The target was a STAS domain-containing protein from Actinoallomurus.

Target sequence: MVKDLDVDVTDVSGPIAVLTVKGELNLYTSGGFRTAVRGAGGHGHPHLILDVSGVPFCDSSGLSALIMLHRWAGEAGGSFTLAAVPDRMARLLQMSGVDQTIPIQPTVREALERHPHRGDRTSAPQG

Starting nanobody (VHH) binder: EVQLAESGGGLVEPGGSLRLSCAASGRFLRVLFFGWGRQAPGKQRELVATIDESGNTNYVDSVKGRFTISRDNAKNTVYLQMNSLKPEDTAVYYCNALMLLPRNRFKLSWGQGTQVTVSS

Co-folded model of the target and the binder:
């Protein structure tokens, strides 16, 4: 049985949202994962920090989803950063070279502290 | 906190039809999309069809023209009309749903599945 996936907005700092992901990133969850992250990022928070400490497994479909989200965020004028990457996932990111493309920070706190847009104001959406 | 309940599976002859249903219940604000996946014995699960809130649909090529996904937003229910069934459609069919929960939470859930068997 394929396990559930949760994506929650757990912190907001101006134009930056912290999203906490729990569950595996694989062929069965990657579509829903992409939709959830895009939905969370579409509420005036173009800069996304993904706390992936709760992601015990990521395969090639999961990697694809991360790459697509990073591209999507950049095209929308925002950014996409991973934080708290578990060791197994970090090795996959390194071996695939994705760590050279997607910014990675050791913790959510460091991702926020080092963010170029910390302290910026949130843009209000226009109809 | 959320549940998905599939129904409508069964045994059918090649060329026959079945209609699957899946109802979402629990504490959620709305269902952003529904989907159907299937898993044949010894195979990996594959996504079959999806439908978003606006009614936009997507299908895998092997079912295009034979299967139709639809949703009833008032009942939080998704349907899969399966026509011209073939033995290769034999599988457990699973509903999935991406739900928006209170306080900006998103949950992707899968149902327990319903068996479809196409056999002469």
């Amino acid at each position: 049985m394929v396990k559930d996936l949760d994506v929650d907005v757990t912190d907001v700092s101006g134009p930056i949202a912290v999203l906490t992901v729990k569950g595996e990133l694989n062929l069965y969850t990657s579509g829903g994962f992409r939709t959830a992250v895009r939905g969370a990022g579409g509420h005036g928070h173009p800069h996304l920090i993904l706390d992936v400490s709760g992601v015990p497994f990521c395969d090639s479909s999961g990697l694809s989803a991360l790459i697509m989200l990073h591209r999507w965020a950049g095209e929308a004028g925002g950014s996409f950063t991973l934080a708290a990457v578990p060791d197994r996932m970090a090795r996959l990111l390194q071996m695939s070279g994705v760590d050279q493309t997607i910014p990675i920070q050791p913790t959510v706190r460091e991702a926020l502290e080092r963010h170029p847009h910390r302290g910026d104001r949130t843009s209000a959406p226009q109809g | 906190e959320v549940q998905l309940a599939e129904s409508g599976g069964g045994l059918v002859e090649p060329g026959g039809s079945l209609r699957l249903s899946c109802a979402a219940s629990g504490r959620f604000l709305r269902v952003l999309f529904f989907g159907w996946g299937r898993q044949a014995p010894g195979k990996q699960r594959e996504l079959v069809a999806t439908i978003d809130e606006s009614g936009n649909t997507n299908y895998v090529d092997s079912v295009k023209g034979r299967f139709t996904i639809s949703r009833d937003n008032a009942k939080n229910t998704v349907y899969l009309q399966m026509n011209s069934l073939k033995p290769e459609d034999t599988a457990v069919y699973y509903c999935n749903a991406l739900m928006l929960l209170p306080r900006n939470r998103f949950k992707l859930s899968w149902g327990q599945g319903t068996q479809v068997t196409v056999s002469s």

All structures and binding changes described here were computed predictions, not laboratory measurements.

## Mutant 1: positions 106 and 109

Changing F to L at position 106 and S to Y at position 109, both in the binder's CDR3 loop, gave a predicted binder far poorer than the starting design. F106 had formed a backbone hydrogen bond with target strand residue V7 and packed against V7 and helix residues A36, G39 and A40, while S109 had hydrogen-bonded to target D4.

The mutant could not be placed reliably on the target. Leucine may have underfilled the space between strand and helix, or tyrosine may have crowded D4, but the effects could not be separated. The starting design remained the current lead.

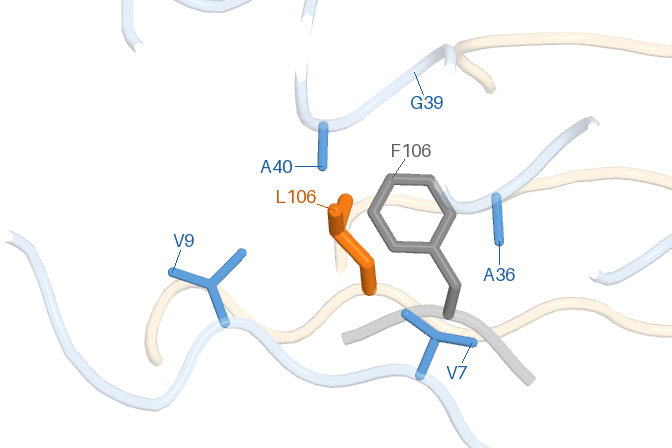
F to L at position 106, with the old side chain in gray, the new one in orange, and target V7, V9, A36, G39 and A40 in blue. These views use one predicted model apiece and draw its polar contacts as dashes; the text goes by what most predictions agree on, which may be fewer bonds.

## Mutant 2: position 98

With L to E at position 98 in CDR3, predicted binding worsened sharply relative to the current lead. L98 had rested against target helix residues T35 and A36, and no dependable binding mode emerged for its replacement. Burying a carboxylate without a compensating partner is costly, which probably made glutamate a poor match for this uncharged patch.

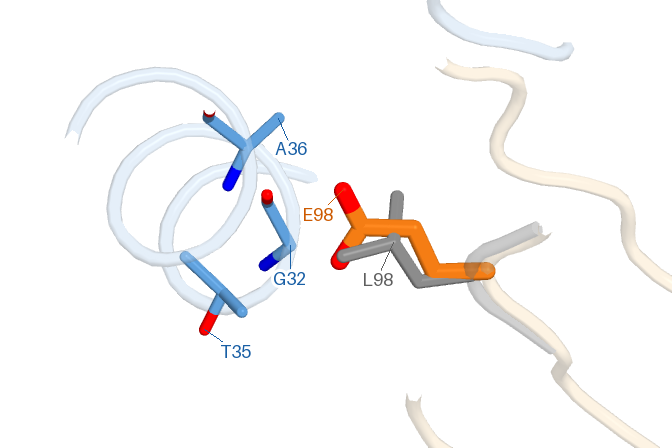
L to E at position 98, overlaid on the earlier design's pose beside target G32, T35 and A36.

## Mutant 3: positions 104 and 106

The computed outcome for N to R at position 104 with F to L at position 106 was a large loss against the current lead. CDR3 residue N104 had touched target V9 and paired with its backbone, extending the pairing between binder F106 and target V7. The mutant's placement was uncertain. Leucine at 106 had now appeared in two large losses, which cast suspicion on removing the aromatic ring, although neither mutant isolated that change.

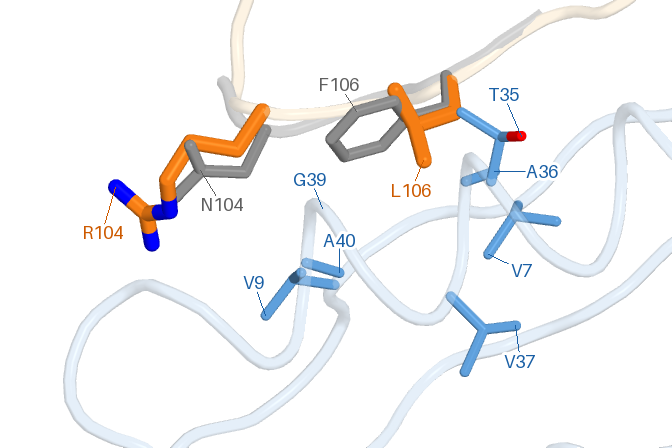
N to R at position 104 and F to L at position 106, overlaid on the earlier pose near target V7, V9, A36, G39 and A40.

## Mutant 4: position 108

Mutation of L to N at position 108 in CDR3 brought a large decrease in predicted binding compared with the current lead. L108 had paired with the backbone of target L5 and packed against L5 and T29. No trustworthy complex was obtained with asparagine. Because asparagine can offer the same backbone hydrogen bond, the likelier problem was a polar amide where a hydrophobic side chain had been.

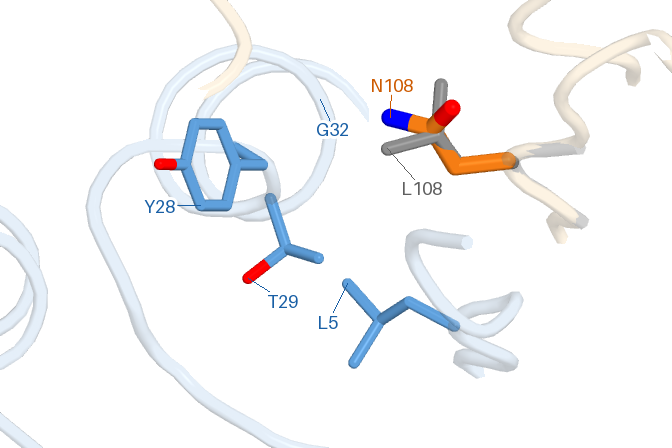
L to N at position 108, superimposed on the earlier pose with target L5, Y28, T29 and G32.

## Mutant 5: position 102

With P to S at position 102, the binder was expected to hold the target more tightly than the current lead did. Neither residue at this CDR3 position made a lasting contact with the target, so the contacts did not explain the gain. Proline restricts the backbone, and removing it may have let the loop settle more comfortably. This mutant became the current lead.

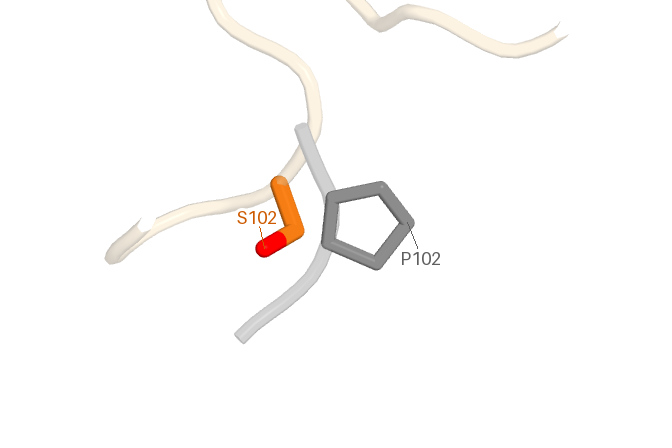
P to S at position 102, with no target residue near enough to be drawn.

## Mutant 6: position 33

The variant with F to S at position 33, in CDR1, was predicted to bind far more tightly than the current lead. Binder F33 had lain against target G31, G32 and T35, whereas serine made no persistent contact.

Lost contacts alone could not account for the gain. One possibility was that the bulky ring had hindered the rest of the binder from seating against the helix, since a residue can touch a target without helping it bind. S33 joined S102 in the current lead.

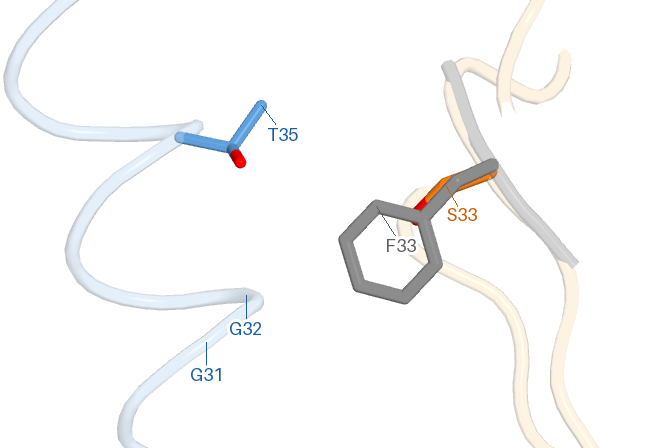
F to S at binder position 33, beside target G31, G32 and T35.

## Mutant 7: position 98

Changing L to Y at position 98 produced what was modelled as a much poorer binder than the current lead. In that lead, L98 packed against target G32 and T35, but the tyrosine mutant had no well-defined position on the target. A glycine lets neighbours approach a helix closely, and the space there may have been too shallow for a large ring. L98 was retained.

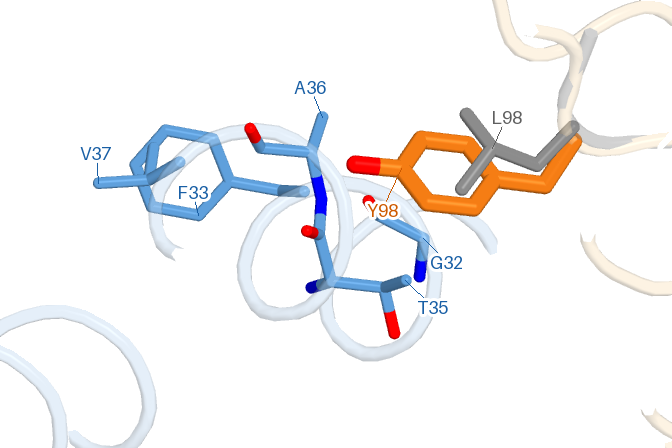
L to Y at position 98, laid onto the earlier pose with target G32, F33, T35, A36 and V37.

## Mutant 8: positions 98 and 106

With L to I at position 98 and F to W at position 106, predicted binding worsened relative to the current lead. I98 touched target G32 and T35, as leucine had. W106 kept the backbone bond to target V7 and the packing against A36, G39 and A40, and added packing with V7, V9 and H43. Binder R103 also reached target H43 and binder R105 formed a salt bridge with target D8, while S109 lost its hydrogen bond to target D4.

The broader contacts did not explain the decline. Isoleucine branches close to the backbone and may have fitted awkwardly, but neither mutation was tested alone. The pair was set aside.

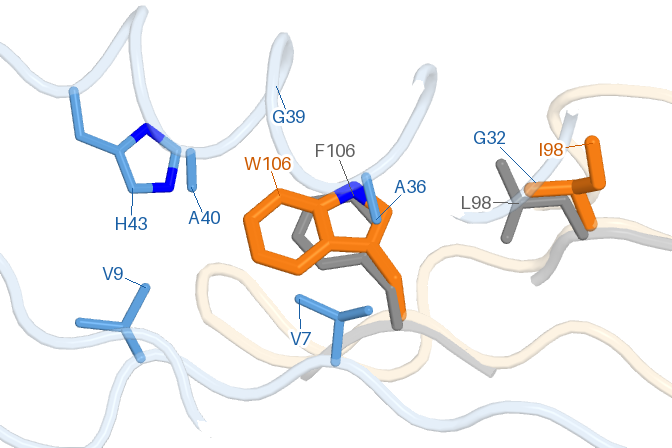
L to I at position 98 and F to W at position 106, with target V7, V9, G32, A36, G39, A40 and H43.

## Mutant 9: position 104

The computed outcome for N to L at position 104 was essentially a tie with the current lead. Leucine preserved both the backbone hydrogen bond and the packing with target V9, and a salt bridge appeared between binder R105 and target D8. The similar results for polar and hydrophobic residues suggested that position 104 worked mainly through its backbone. The lead kept N104.

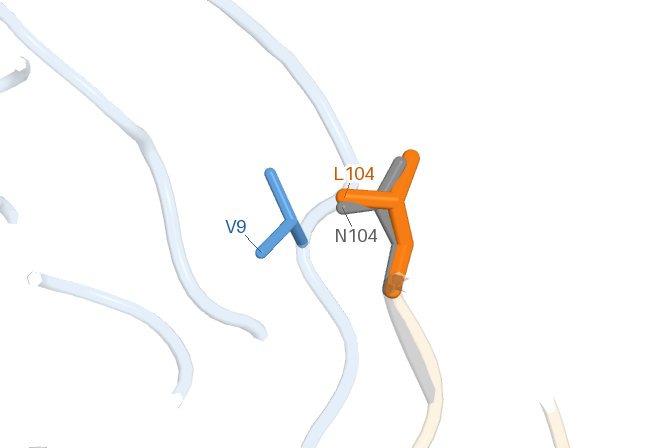
N to L at position 104, next to target V9.

## Mutant 10: positions 104 and 105

Mutation of N to D at position 104 and R to Q at position 105 left predicted binding near that of the current lead. D104 still paired with and touched target V9, and Q105 lay against target D8 as arginine had. The pair made the loop more negative beside an acidic residue at no evident cost, suggesting that charge mattered little here. Neither mutation was carried forward.

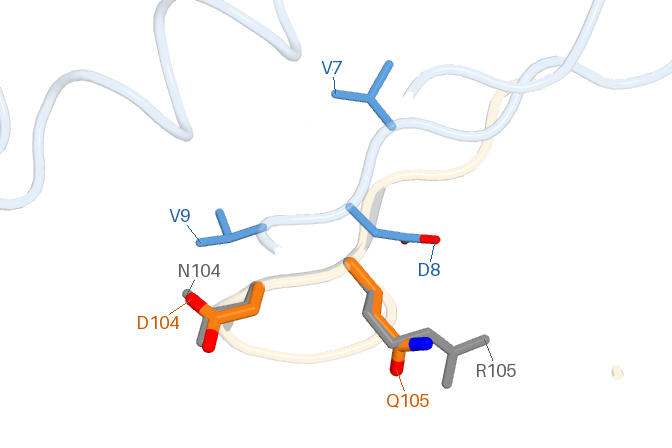
N to D at position 104 and R to Q at position 105, alongside target V7, D8 and V9.

## Mutant 11: positions 108 and 109

With L to V at position 108 and S to R at position 109, the binder was expected to bind far less tightly than the current lead. V108 kept its backbone bond and packing with target L5 but touched G32 instead of T29. R109 replaced serine's hydrogen bond to target D4 with salt bridges to D4 and D6.

Meanwhile, binder K107 lost its hold on D4, and framework residue R45 lost its backbone hydrogen bond to target Y28 and approached the similarly charged target K3. The shorter valine, competition for D4, or both may have outweighed the new salt bridges. The lead was unchanged.

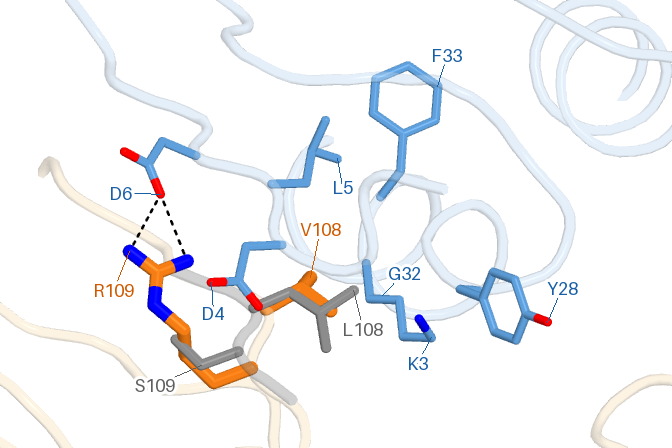
L to V at position 108 and S to R at position 109, with target K3, D4, L5, D6, Y28 and G32.

## Mutant 12: positions 106 and 107

The variant with F to W at position 106 and K to R at position 107 was predicted to bind more tightly than the current lead. Tryptophan retained phenylalanine's contacts and again added packing against target V7, V9 and H43. K107 had formed salt bridges with target D4 and D6, whereas R107 packed against both and bridged only to D6. Binder R105 gained a salt bridge with target D8.

The larger ring plausibly filled the space between strand and helix more fully. However, W106 had also been present in the loss of mutant 8, so the gain could be assigned only to the pair. Both mutations entered the current lead.

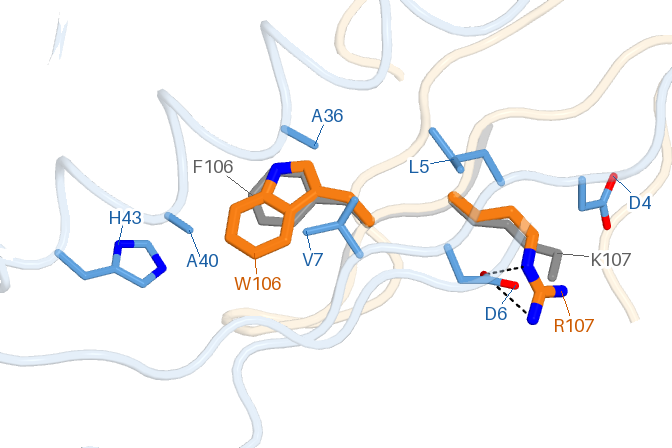
F to W at position 106 and K to R at position 107, with target D4, L5, D6, V7, A36, A40 and H43.

## Mutant 13: positions 98 and 108

Changing L to E at position 98 and L to N at position 108 gave a predicted binder far poorer than the current lead. Where L98 had packed against target G32 and T35, glutamate only grazed G32. N108 kept the backbone bond to target L5 but lost leucine's contact with T29. Binder L47 also parted from target L27, and binder W106 from target G39. As with the two single mutants, the result suggested a need for hydrophobic packing, and both leucines stayed.

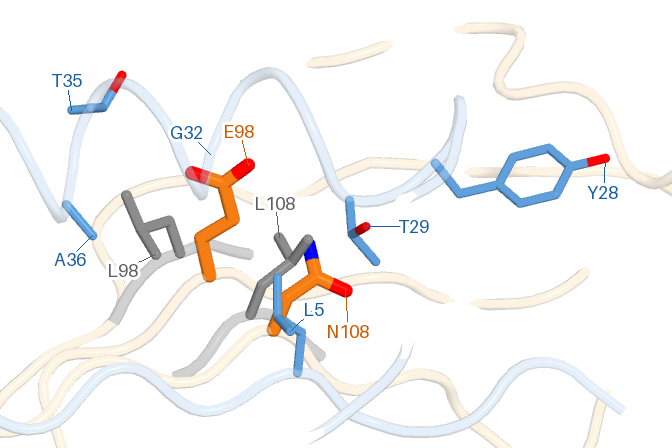
L to E at position 98 and L to N at position 108, near target L5, Y28, T29, G32, T35 and A36.

## Mutant 14: position 108

With L to S at position 108, predicted binding worsened relative to the current lead. Serine maintained the backbone bond to target L5 but no longer reached T29, and framework residue L47 lost contact with target L27. A regained salt bridge between binder R107 and target D4 apparently did not compensate. Backbone pairing alone thus seemed insufficient at this position, and L108 was kept.

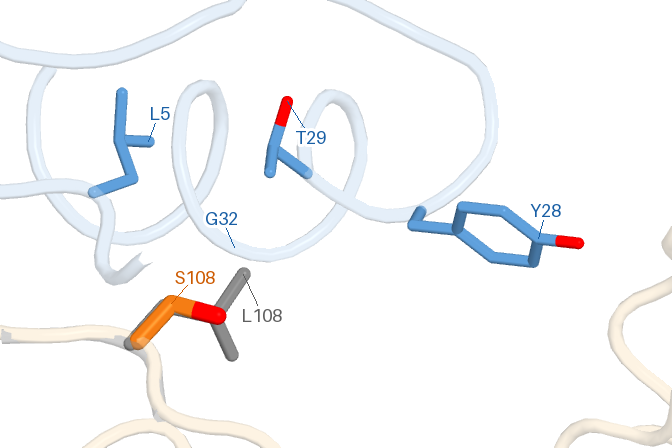
L to S at position 108, with target L5, Y28, T29 and G32.

## Mutant 15: position 105

The computed outcome for R to S at position 105 was about even with the current lead. Arginine's packing and salt bridge with target D8 gave way to a hydrogen bond from serine, and binder R107 gained a salt bridge with target D4. Either these changes offset one another or the bridge to D8 had contributed little. The lead kept R105.

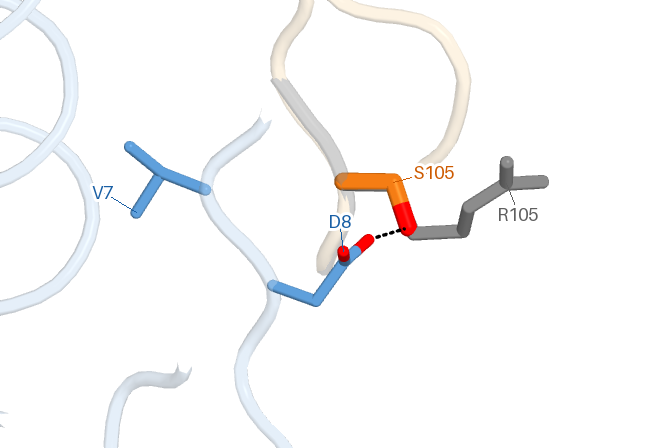
R to S at position 105, beside target V7 and D8.

## The resulting design

The best design was mutant 12, which was predicted to bind far better than the starting nanobody. It carried F to S at position 33, P to S at position 102, F to W at position 106 and K to R at position 107.

Final sequence: EVQLAESGGGLVEPGGSLRLSCAASGRFLRVLSFGWGRQAPGKQRELVATIDESGNTNYVDSVKGRFTISRDNAKNTVYLQMNSLKPEDTAVYYCNALMLLSRNRWRLSWGQGTQVTVSS

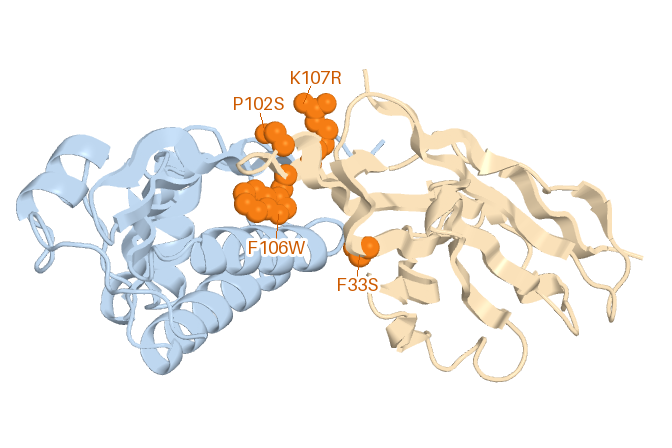
The whole final complex, with the target in pale blue, the binder in pale orange and the side chains that differ from the start as orange spheres.

The predictions favored a CDR3 that ran along the target's strand, with binder positions 104, 106 and 108 pairing with the backbones of V9, V7 and L5. Position 106 did best with a large aromatic residue spanning strand and helix, specifically tryptophan alongside R107. R107 and S109 met the acidic target residues D4 and D6. Framework residues R45, L47 and W110, which were never varied, covered target V2, L27 and Y28.

Leucine was preferred at both 98, against the target helix, and 108, against target T29. Serine was favored over phenylalanine at 33 and over proline at 102, although it made no lasting contact at either site. Positions 104 and 105 tolerated several changes in size and charge.

The predictions argued against glutamate or tyrosine at 98 and against polar residues at 108. Isoleucine at 98, leucine at 106, valine at 108 and bulky residues at 109 also warranted caution, although each was seen only in combination with another mutation.